Side-chain substitutions in a minibinder against a Kineococcus helix-turn-helix protein

A glycine, the one residue without a side chain, sits within a helix on the surface considered here. It belongs to the target, a helix-turn-helix protein from Kineococcus xinjiangensis. All structures and outcomes are derived by computation, not measured by experiment.

Target sequence: MAPEPLRWLKAVEAALATSGRRADFIRNASRTAGALTASINDDGVTCATWDDLVAATGCSRRRVAEHVAWLRAAGWLHRQAQTPPRQTGYRLSRPDTPSKRS

Starting binder, a helical miniprotein of 64 residues: MSPSEREDIAELERIYRRMKAAVEAGDDRALYFWFRRMQAFVKARGPRASPRLARLMYDYLLDL

This is the structural model for those sequences.
């Protein structure tokens, strides 16, 4: 069922809103999450490049990397093991599943 | 703003409205159809995509 990426995005937006981060971080990280969602292929993996995320958000590569780091640390993204270094290659996940390795 | 960008913004808004209606109706098949159409629309605009159009698309997705 295809609506799962949109449900993920709404859940991320809610988590960012209560994250305690500054308003500009929340706004821009939400855009990064939206760009990741828009790039989801049929296998549920983000195929956007890092340059694609920079263009979509208007943020520096470092800022985009900070958004992705937050999403990963909070359990919203899981990295695929064989993703090329330039591609994002994440699977969307929910943070209340403790299956993530530490 | 160019006339083609104005047309692109209007089409993006129309797609968003159909997605919003599908959400309100609980129609997951229509929601999936319009989501895939939005993805295709933005991909087809790649070289012409403006920062404004891209931000608007992501703001619409967040607003669903």
């Amino acid at each position: 069922m295809a609506p799962e990426p949109l449900r993920w995005l709404k859940a991320v937006e809610a988590a960012l809103a209560t994250s305690g981060r500054r308003a500009d971080f929340i706004r821009n990280a939400s855009r990064t999450a939206g760009a990741l969602t828009a790039s989801i292929n049929d296998d549920g993996v983000t195929c956007a490049t890092w340059d694609d995320l920079v263009a979509a958000t208007g943020c520096s590569r470092r800022r985009v990397a900070e958004h992705v780091a937050w999403l990963r640390a909070a359990g919203w993204l899981h990295r695929q093991a064989q993703t090329p270094p330039r591609q994002t290659g994440y699977r969307l996940s929910r943070p209340d599943t403790p299956s993530k390795r530490s | 703003m160019s006339p083609s960008e104005r047309e692109d913004i209007a089409e993006l808004e129309r797609i968003y409205r159909r997605m919003k209606a599908a959400v309100e109706a609980g129609d997951d098949r229509a929601l999936y159809f319009w989501f895939r159409r939005m993805q295709a629309f933005v991909k087809a605009r790649g070289p012409r995509a403006s920062p404004r159009l891209a931000r608007l698309m992501y703001d619409y997705l967040l607003d669903l």

Each candidate applies one or more script-chosen substitutions to the best design so far. Substitutions always refer to the binder, and target residues are identified as such. The starting design cannot be placed on the target with confidence.

(1) The first candidate combines Phe35Val and Arg36His in helix 2 with Leu62His in helix 3. In a word, its predicted binding is worse. Neither it nor the starting design has a dependable position on the target, so contacts cannot explain the loss, and no single substitution can be blamed. The starting design is retained.

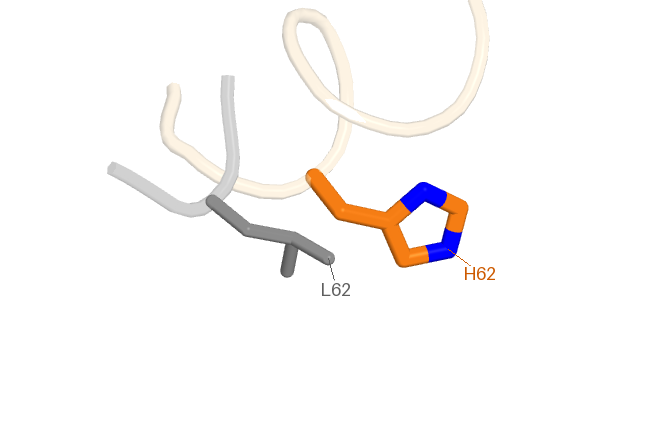
Leu62His, with the old binder laid onto the new pose, the old side chain gray and the new one orange; target residues, blue in other close-ups, are too distant to be drawn. Throughout, dashed lines are the polar contacts of just the one model drawn; a bond that most other predictions lack is treated as absent in the text.

(2) The substitution is Gln39Arg, in helix 2, and the binder's modelled hold on the target becomes looser. A neutral amide gives way to a longer, positively charged side chain. The arrangement of the complex remains uncertain, leaving the cause unknown, and glutamine stays.

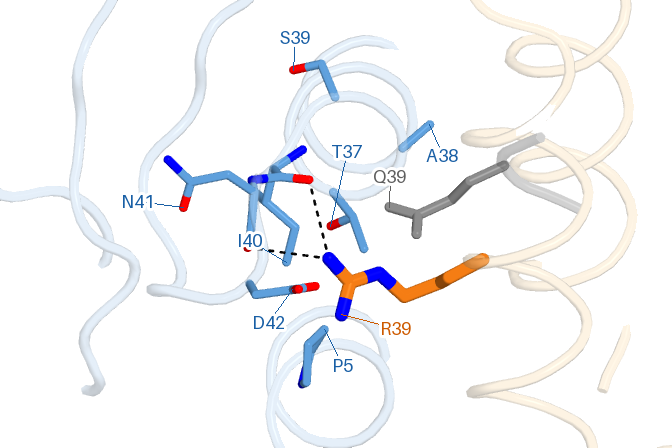
Gln39Arg, with target Pro5 and the stretch from Thr37 to Asp42.

(3) For Arg55Ser, in helix 3, the predicted outcome is a gain of affinity. The binder now takes up a defined position, with Ser55 hydrogen bonded to target Arg31. Removing a long, positive side chain near a target arginine plausibly relieves repulsion or crowding and lets the helix approach. This candidate becomes the best design so far.

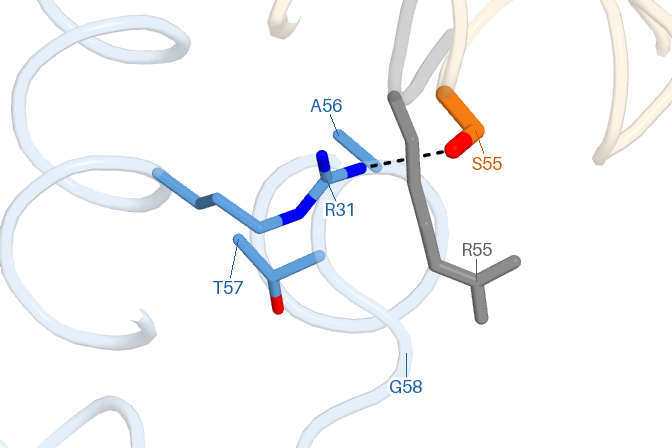
Arg55Ser, with target Arg31, Ala56, Thr57 and Gly58.

(4) Tyr32Ala, in helix 2, is best summed up as neutral for predicted binding. The tyrosine ring rests against target Pro3, which alanine only grazes. Since the ring can go at little cost, this contact appears to be peripheral. The substitution is not carried forward.

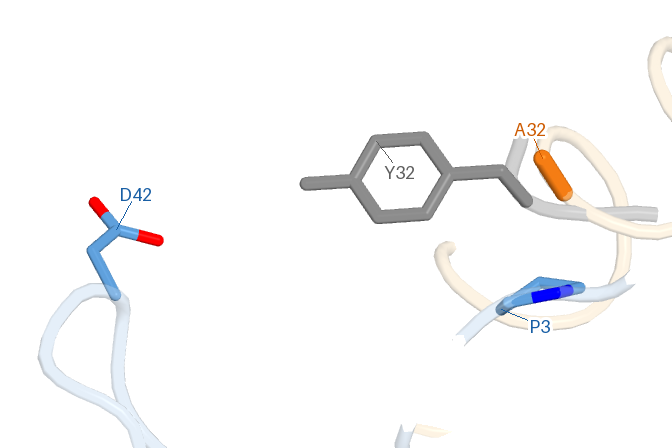
Tyr32Ala, with target Pro3 and Asp42.

(5) The substitutions are Glu7Ala in helix 1, Gly46Arg in helix 2 and Ala54Thr in helix 3, and the modelled hold becomes far tighter. Where Gly46 has no lasting contact, arginine hydrogen bonds to target Ser39 and lies against target Asp52, forming a salt bridge with it. Position 7 makes no steady contact in either form, while Thr54 brushes target Ala55 as well as the Ala56 that alanine already grazes. Elsewhere, binder Leu61 gains packing against target Leu9 and Gly34. The new charge pair is an attractive explanation, but this candidate alone cannot apportion the credit. All three substitutions are carried forward.

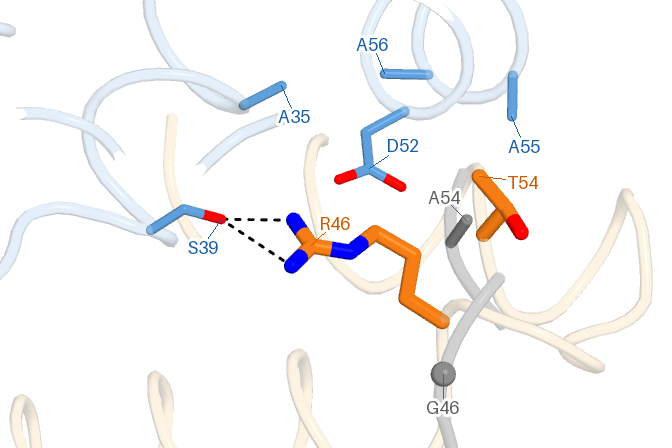
Gly46Arg and Ala54Thr, with the old binder laid onto the new pose and target Ala35, Ser39, Asp52, Ala55 and Ala56.

(6) For Tyr58Met, in helix 3, the prediction is a loss of affinity. Tyrosine covers target Gly34, Ala35 and Ala56, and methionine keeps these contacts while adding target Arg31. Binder Gln39 gains a hydrogen bond to the backbone of target Thr37 and binder Thr54 settles against target Ala56, but binder Arg46 loses its bond to target Ser39. That bond, or the fit of a flat ring over such small residues, may be worth more than the added contacts. Tyr58 stays.

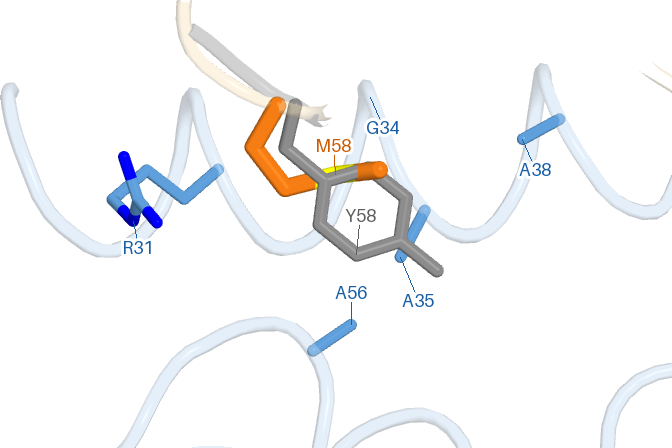
Tyr58Met, with target Arg31, Gly34, Ala35, Ala38 and Ala56.

(7) Arg46Trp, in helix 2, is in short far worse for predicted binding. Arginine engages target Ser39 and Asp52, whereas the tryptophan variant has no reliable placement. A rigid, uncharged indole cannot form the salt bridge and may be too bulky for this polar patch. Arg46 is kept.

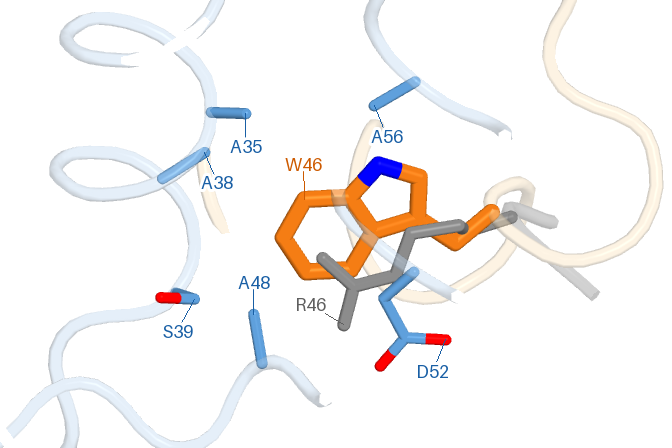
Arg46Trp, with target residues including Ala35, Ser39, Ala48 and Asp52.

(8) With Phe35Ile, in helix 2, the computed hold on the target is much looser. Phenylalanine nestles against target Pro5, Leu6 and Thr37, and with isoleucine the complex is no longer well defined. Hydrophobicity alone seems insufficient, perhaps because a shorter, β-branched side chain cannot span the same surface. The candidate is set aside.

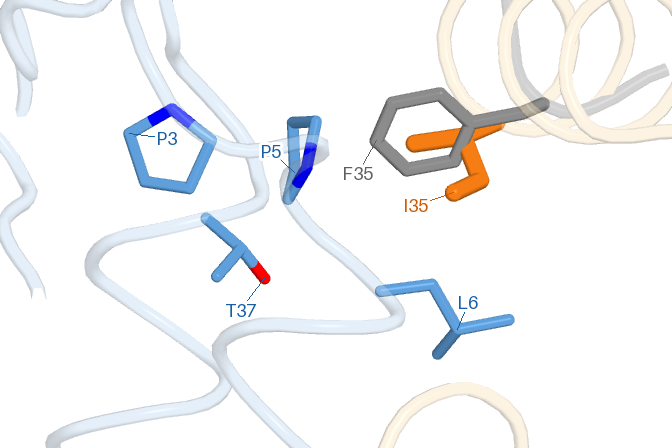
Phe35Ile, with target Pro3, Pro5, Leu6 and Thr37.

(9) For Phe35Gln, at the same position, the expected outcome is a large loss of affinity. A flexible polar amide replaces the ring that meets target Pro5, Leu6 and Thr37, and the binder's position again becomes uncertain. Taken with the isoleucine result, this suggests that the patch favors a broad, nonpolar ring. Phe35 remains.

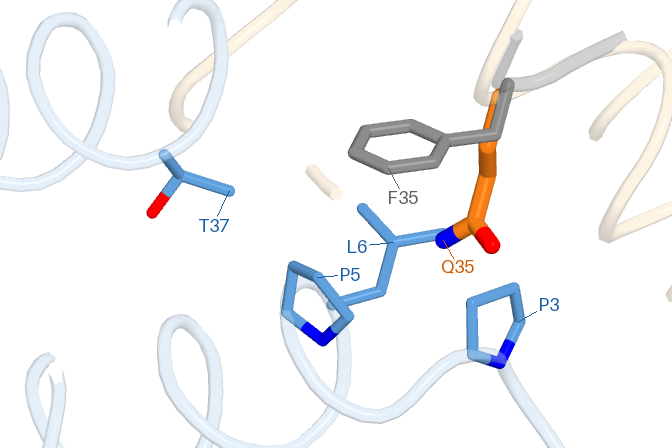
Phe35Gln, with the variant laid onto the earlier design's pose and target Pro3, Pro5, Leu6 and Thr37.

(10) Met57Lys, in helix 3, can be summed up as far worse in predicted affinity. Methionine has no persistent contact with the target, yet the lysine variant cannot be placed reliably, so the contacts do not explain the result. One possibility is that Met57 supports the packing of the binder's own helices, which a charge would disturb. Methionine is retained.

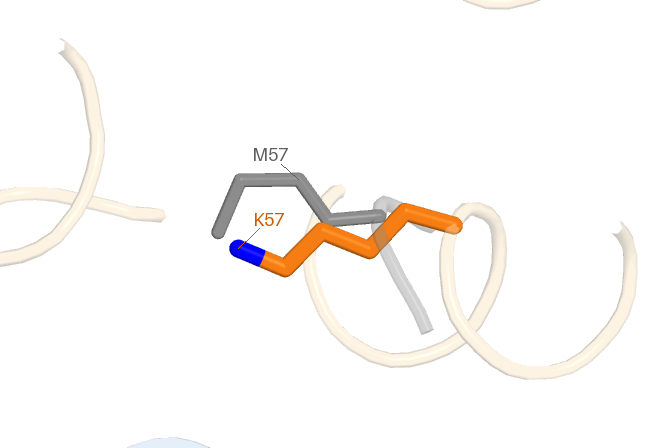
Met57Lys, with no target residue near enough to be drawn.

(11) The substitution is Arg46Gly, restoring the original helix 2 residue, and the modelled hold is looser. The interactions with target Ser39 and Asp52 disappear. Binder Asp28 also trades its contacts with target Met1 and Ala2 for a salt bridge with target Arg7, and the backbone of binder Leu64 gains a hydrogen bond to target Lys10. Because Ala7 and Thr54 are still present, this comparison isolates a contribution from Arg46, probably through its polar contacts and perhaps also its greater helix propensity. Arginine stays.

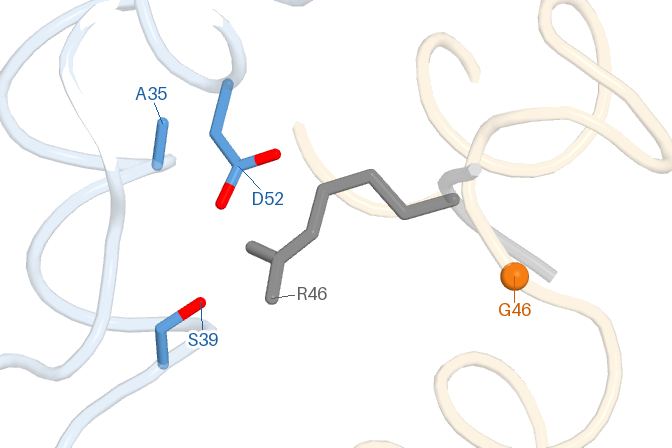
Arg46Gly, with target Ala35, Ser39 and Asp52.

(12) For Phe35Trp, Gln39Ser and Arg46Tyr, all in helix 2, the predicted outcome is a steep drop in affinity. In the best design so far, Gln39 hydrogen bonds to the backbone of target Ala38 and Ile40, between the nonpolar contacts of binder Phe35 and the salt bridge of binder Arg46. The variant has no trustworthy binding geometry. Tryptophan may be too large and serine too short, and tyrosine lacks the charge, but these effects cannot be separated. None is adopted.

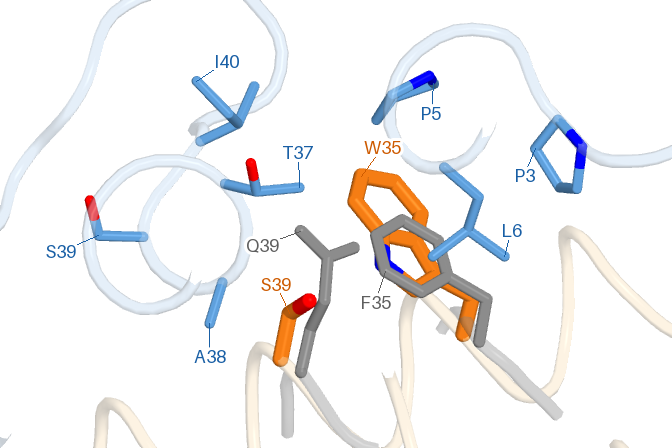
Phe35Trp and Gln39Ser, with target Pro3, Pro5, Leu6 and Thr37 to Ile40.

(13) Arg36Lys and Arg46Tyr in helix 2, together with Leu61Ile in helix 3, are in brief far worse for computed binding. Beforehand, the arginines at 36 and 46 pair with target Asp42 and Asp52, respectively, and Leu61 lies against target Leu9, Gly34 and Ala38. Afterwards, the binder's placement is unresolved. Harm from losing Arg46 would fit the earlier candidates, although the two more conservative substitutions may also contribute. All three are discarded.

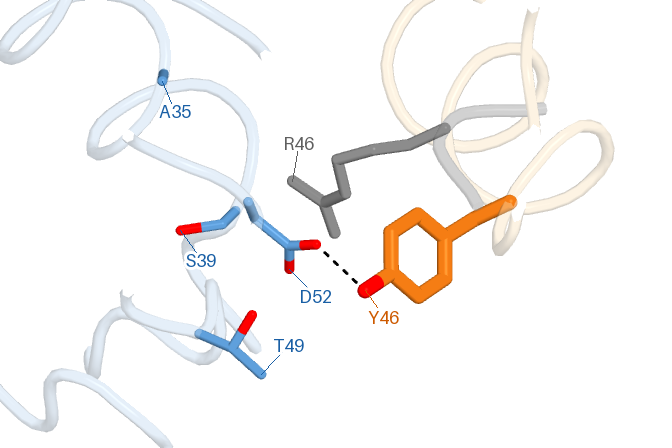
Arg46Tyr, with target Ala35, Ser39, Thr49 and Asp52.

(14) The substitutions are Phe35Leu in helix 2 and Tyr58Phe and Leu62Asp in helix 3, and the expected hold is far looser. Leu62 ordinarily sits among target Leu9, Glu13, Ser30 and Arg31, where aspartate would bring a negative charge near both a leucine and a glutamate. The candidate also removes the ring facing target Pro5 and Leu6, and the hydroxyl from the ring over target Gly34. No credible complex emerges to distinguish these possible causes, and the best design so far is unchanged.

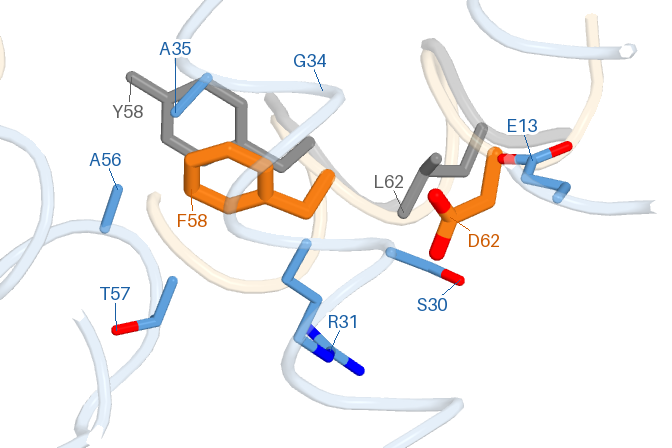
Leu62Asp and Tyr58Phe, with target residues including Glu13, Ser30, Arg31, Gly34 and Ala56.

(15) For Met38Phe, in helix 2, the prediction is a gain of affinity. Methionine makes no sustained target contact, and phenylalanine only skims target Ala38. Meanwhile, binder Leu31 loses its packing against target Ala2, as does binder Leu61 against target Ala38. These contacts hardly account for the gain; the ring may instead fill space between the binder's helices and steady the binding face. Phe38 is carried forward.

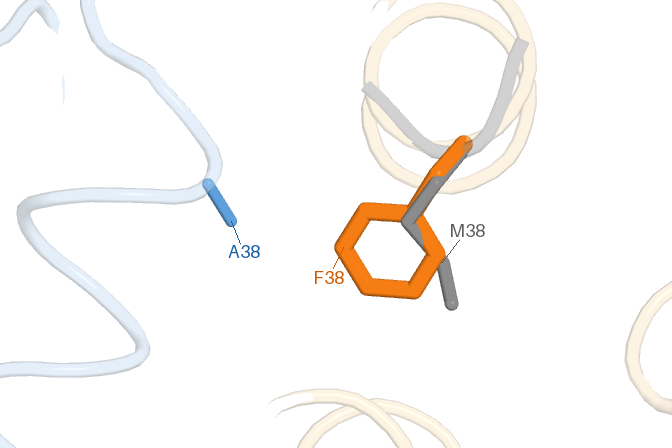
Met38Phe, with target Ala38.

(16) Leu62Phe, in helix 3, is simply far worse for predicted binding. Phenylalanine meets the same target residues as leucine, namely Leu9, Glu13, Ser30 and Arg31, and binder Tyr58 even gains contact with target Arg31. The contacts therefore leave the loss unexplained, though the larger, stiffer ring may fit this space only with strain. Leu62 is kept.

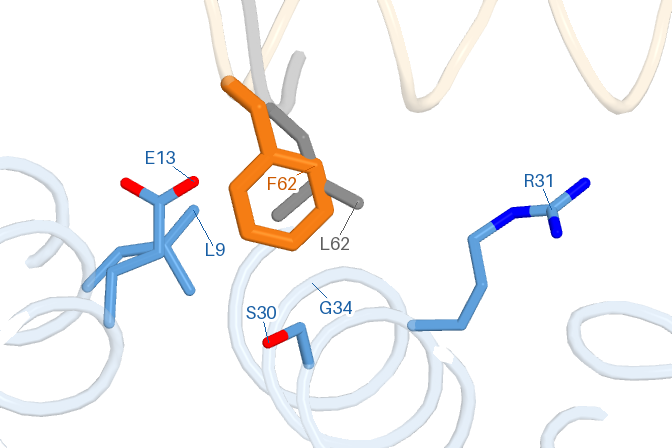
Leu62Phe, with target Leu9, Glu13, Ser30, Arg31 and Gly34.

(17) With Phe35Glu and Gln39Arg in helix 2 and Leu61Asn in helix 3, the modelled hold becomes much looser. Polar groups replace the nonpolar side chains that cover target Pro5, Leu6, Leu9 and Gly34, and arginine replaces the amide bonded to the target backbone. The binder no longer has a well-defined position. Burying polar groups against nonpolar surface is generally costly and could explain this, but no substitution is isolated and none is retained.

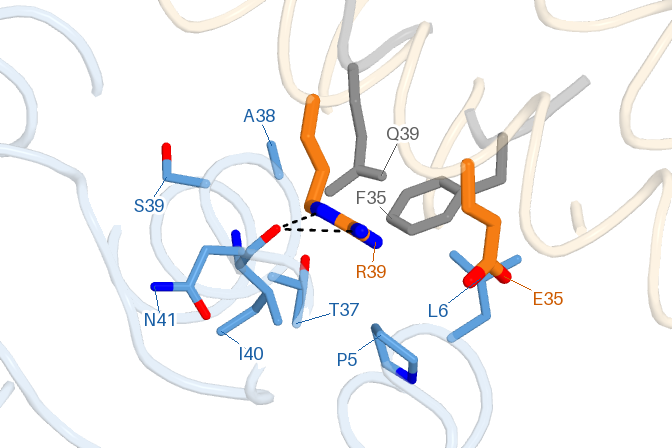
Gln39Arg and Phe35Glu, with target Pro5, Leu6 and Thr37 to Asn41.

(18) For Arg46Lys, in helix 2, the predicted outcome is essentially no change in affinity. Like arginine, lysine hydrogen bonds to target Ser39 and rests against target Asp52 in a salt bridge. Given the losses with glycine and tryptophan, the position appears to call for reach and positive charge, which either residue supplies. With no clear advantage to lysine, Arg46 stays.

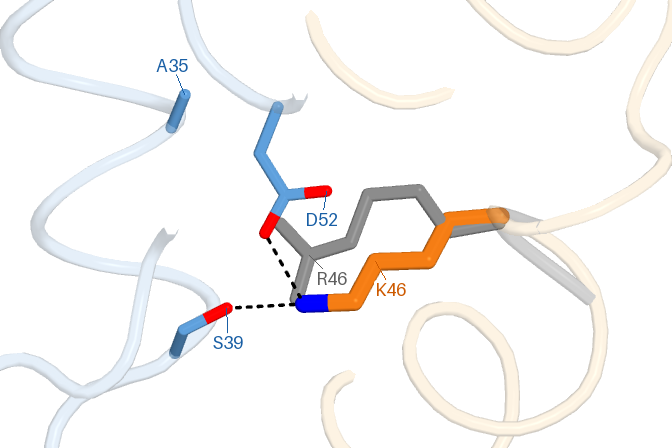
Arg46Lys, with target Ala35, Ser39 and Asp52.

The best design overall is candidate 15, which carries Glu7Ala, Met38Phe, Gly46Arg, Ala54Thr and Arg55Ser. Its predicted binding is far better than that of the starting design, and its interface is modelled with confidence.

Final sequence: MSPSERADIAELERIYRRMKAAVEAGDDRALYFWFRRFQAFVKARRPRASPRLTSLMYDYLLDL

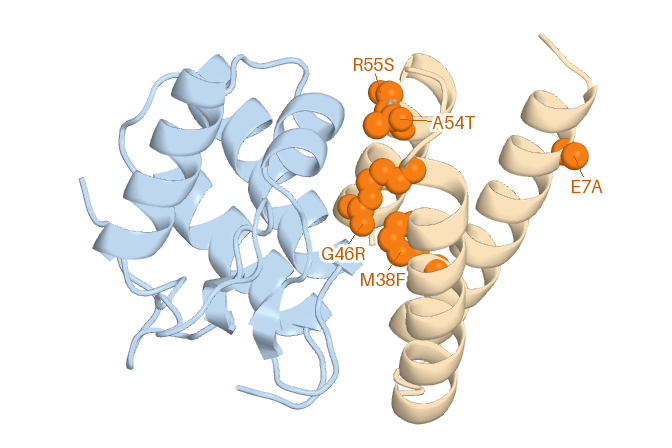
The whole final complex, with the target pale blue, the binder pale orange and the side chains that differ from the start as orange spheres.

Against this target, the predictions favor an interface carried by binder helices 2 and 3. On helix 2, they favor phenylalanine at 35 against target Pro5, Leu6 and Thr37, and arginine or lysine at 46 to reach target Ser39 and Asp52. Between them, binder Gln39 offers an amide to the target backbone at Ala38 and Ile40, although it is never varied alone in a well-defined complex. Phenylalanine is preferred to methionine at 38, despite its scant contact.

On helix 3, the predictions favor serine over arginine at 55. In the final model its hydrogen bond to target Arg31 comes from the backbone, so small size and lack of charge may matter more than the hydroxyl. Tyrosine at 58 suits the small target residues Gly34, Ala35 and Ala56, and leucines at 61 and 62 cover the surface around target Leu9. Binder Asp59 pairs with target Arg31, and binder Leu31 and Leu64 lean on target Leu6, though these positions are untested.

The predictions disfavor isoleucine or glutamine at 35, arginine at 39, glycine or tryptophan at 46, lysine at 57, methionine at 58 and phenylalanine at 62. Overall, they favor nonpolar side chains closely matched in shape to each patch, with a long, positively charged side chain beside target Asp52 and a small, neutral one beside target Arg31.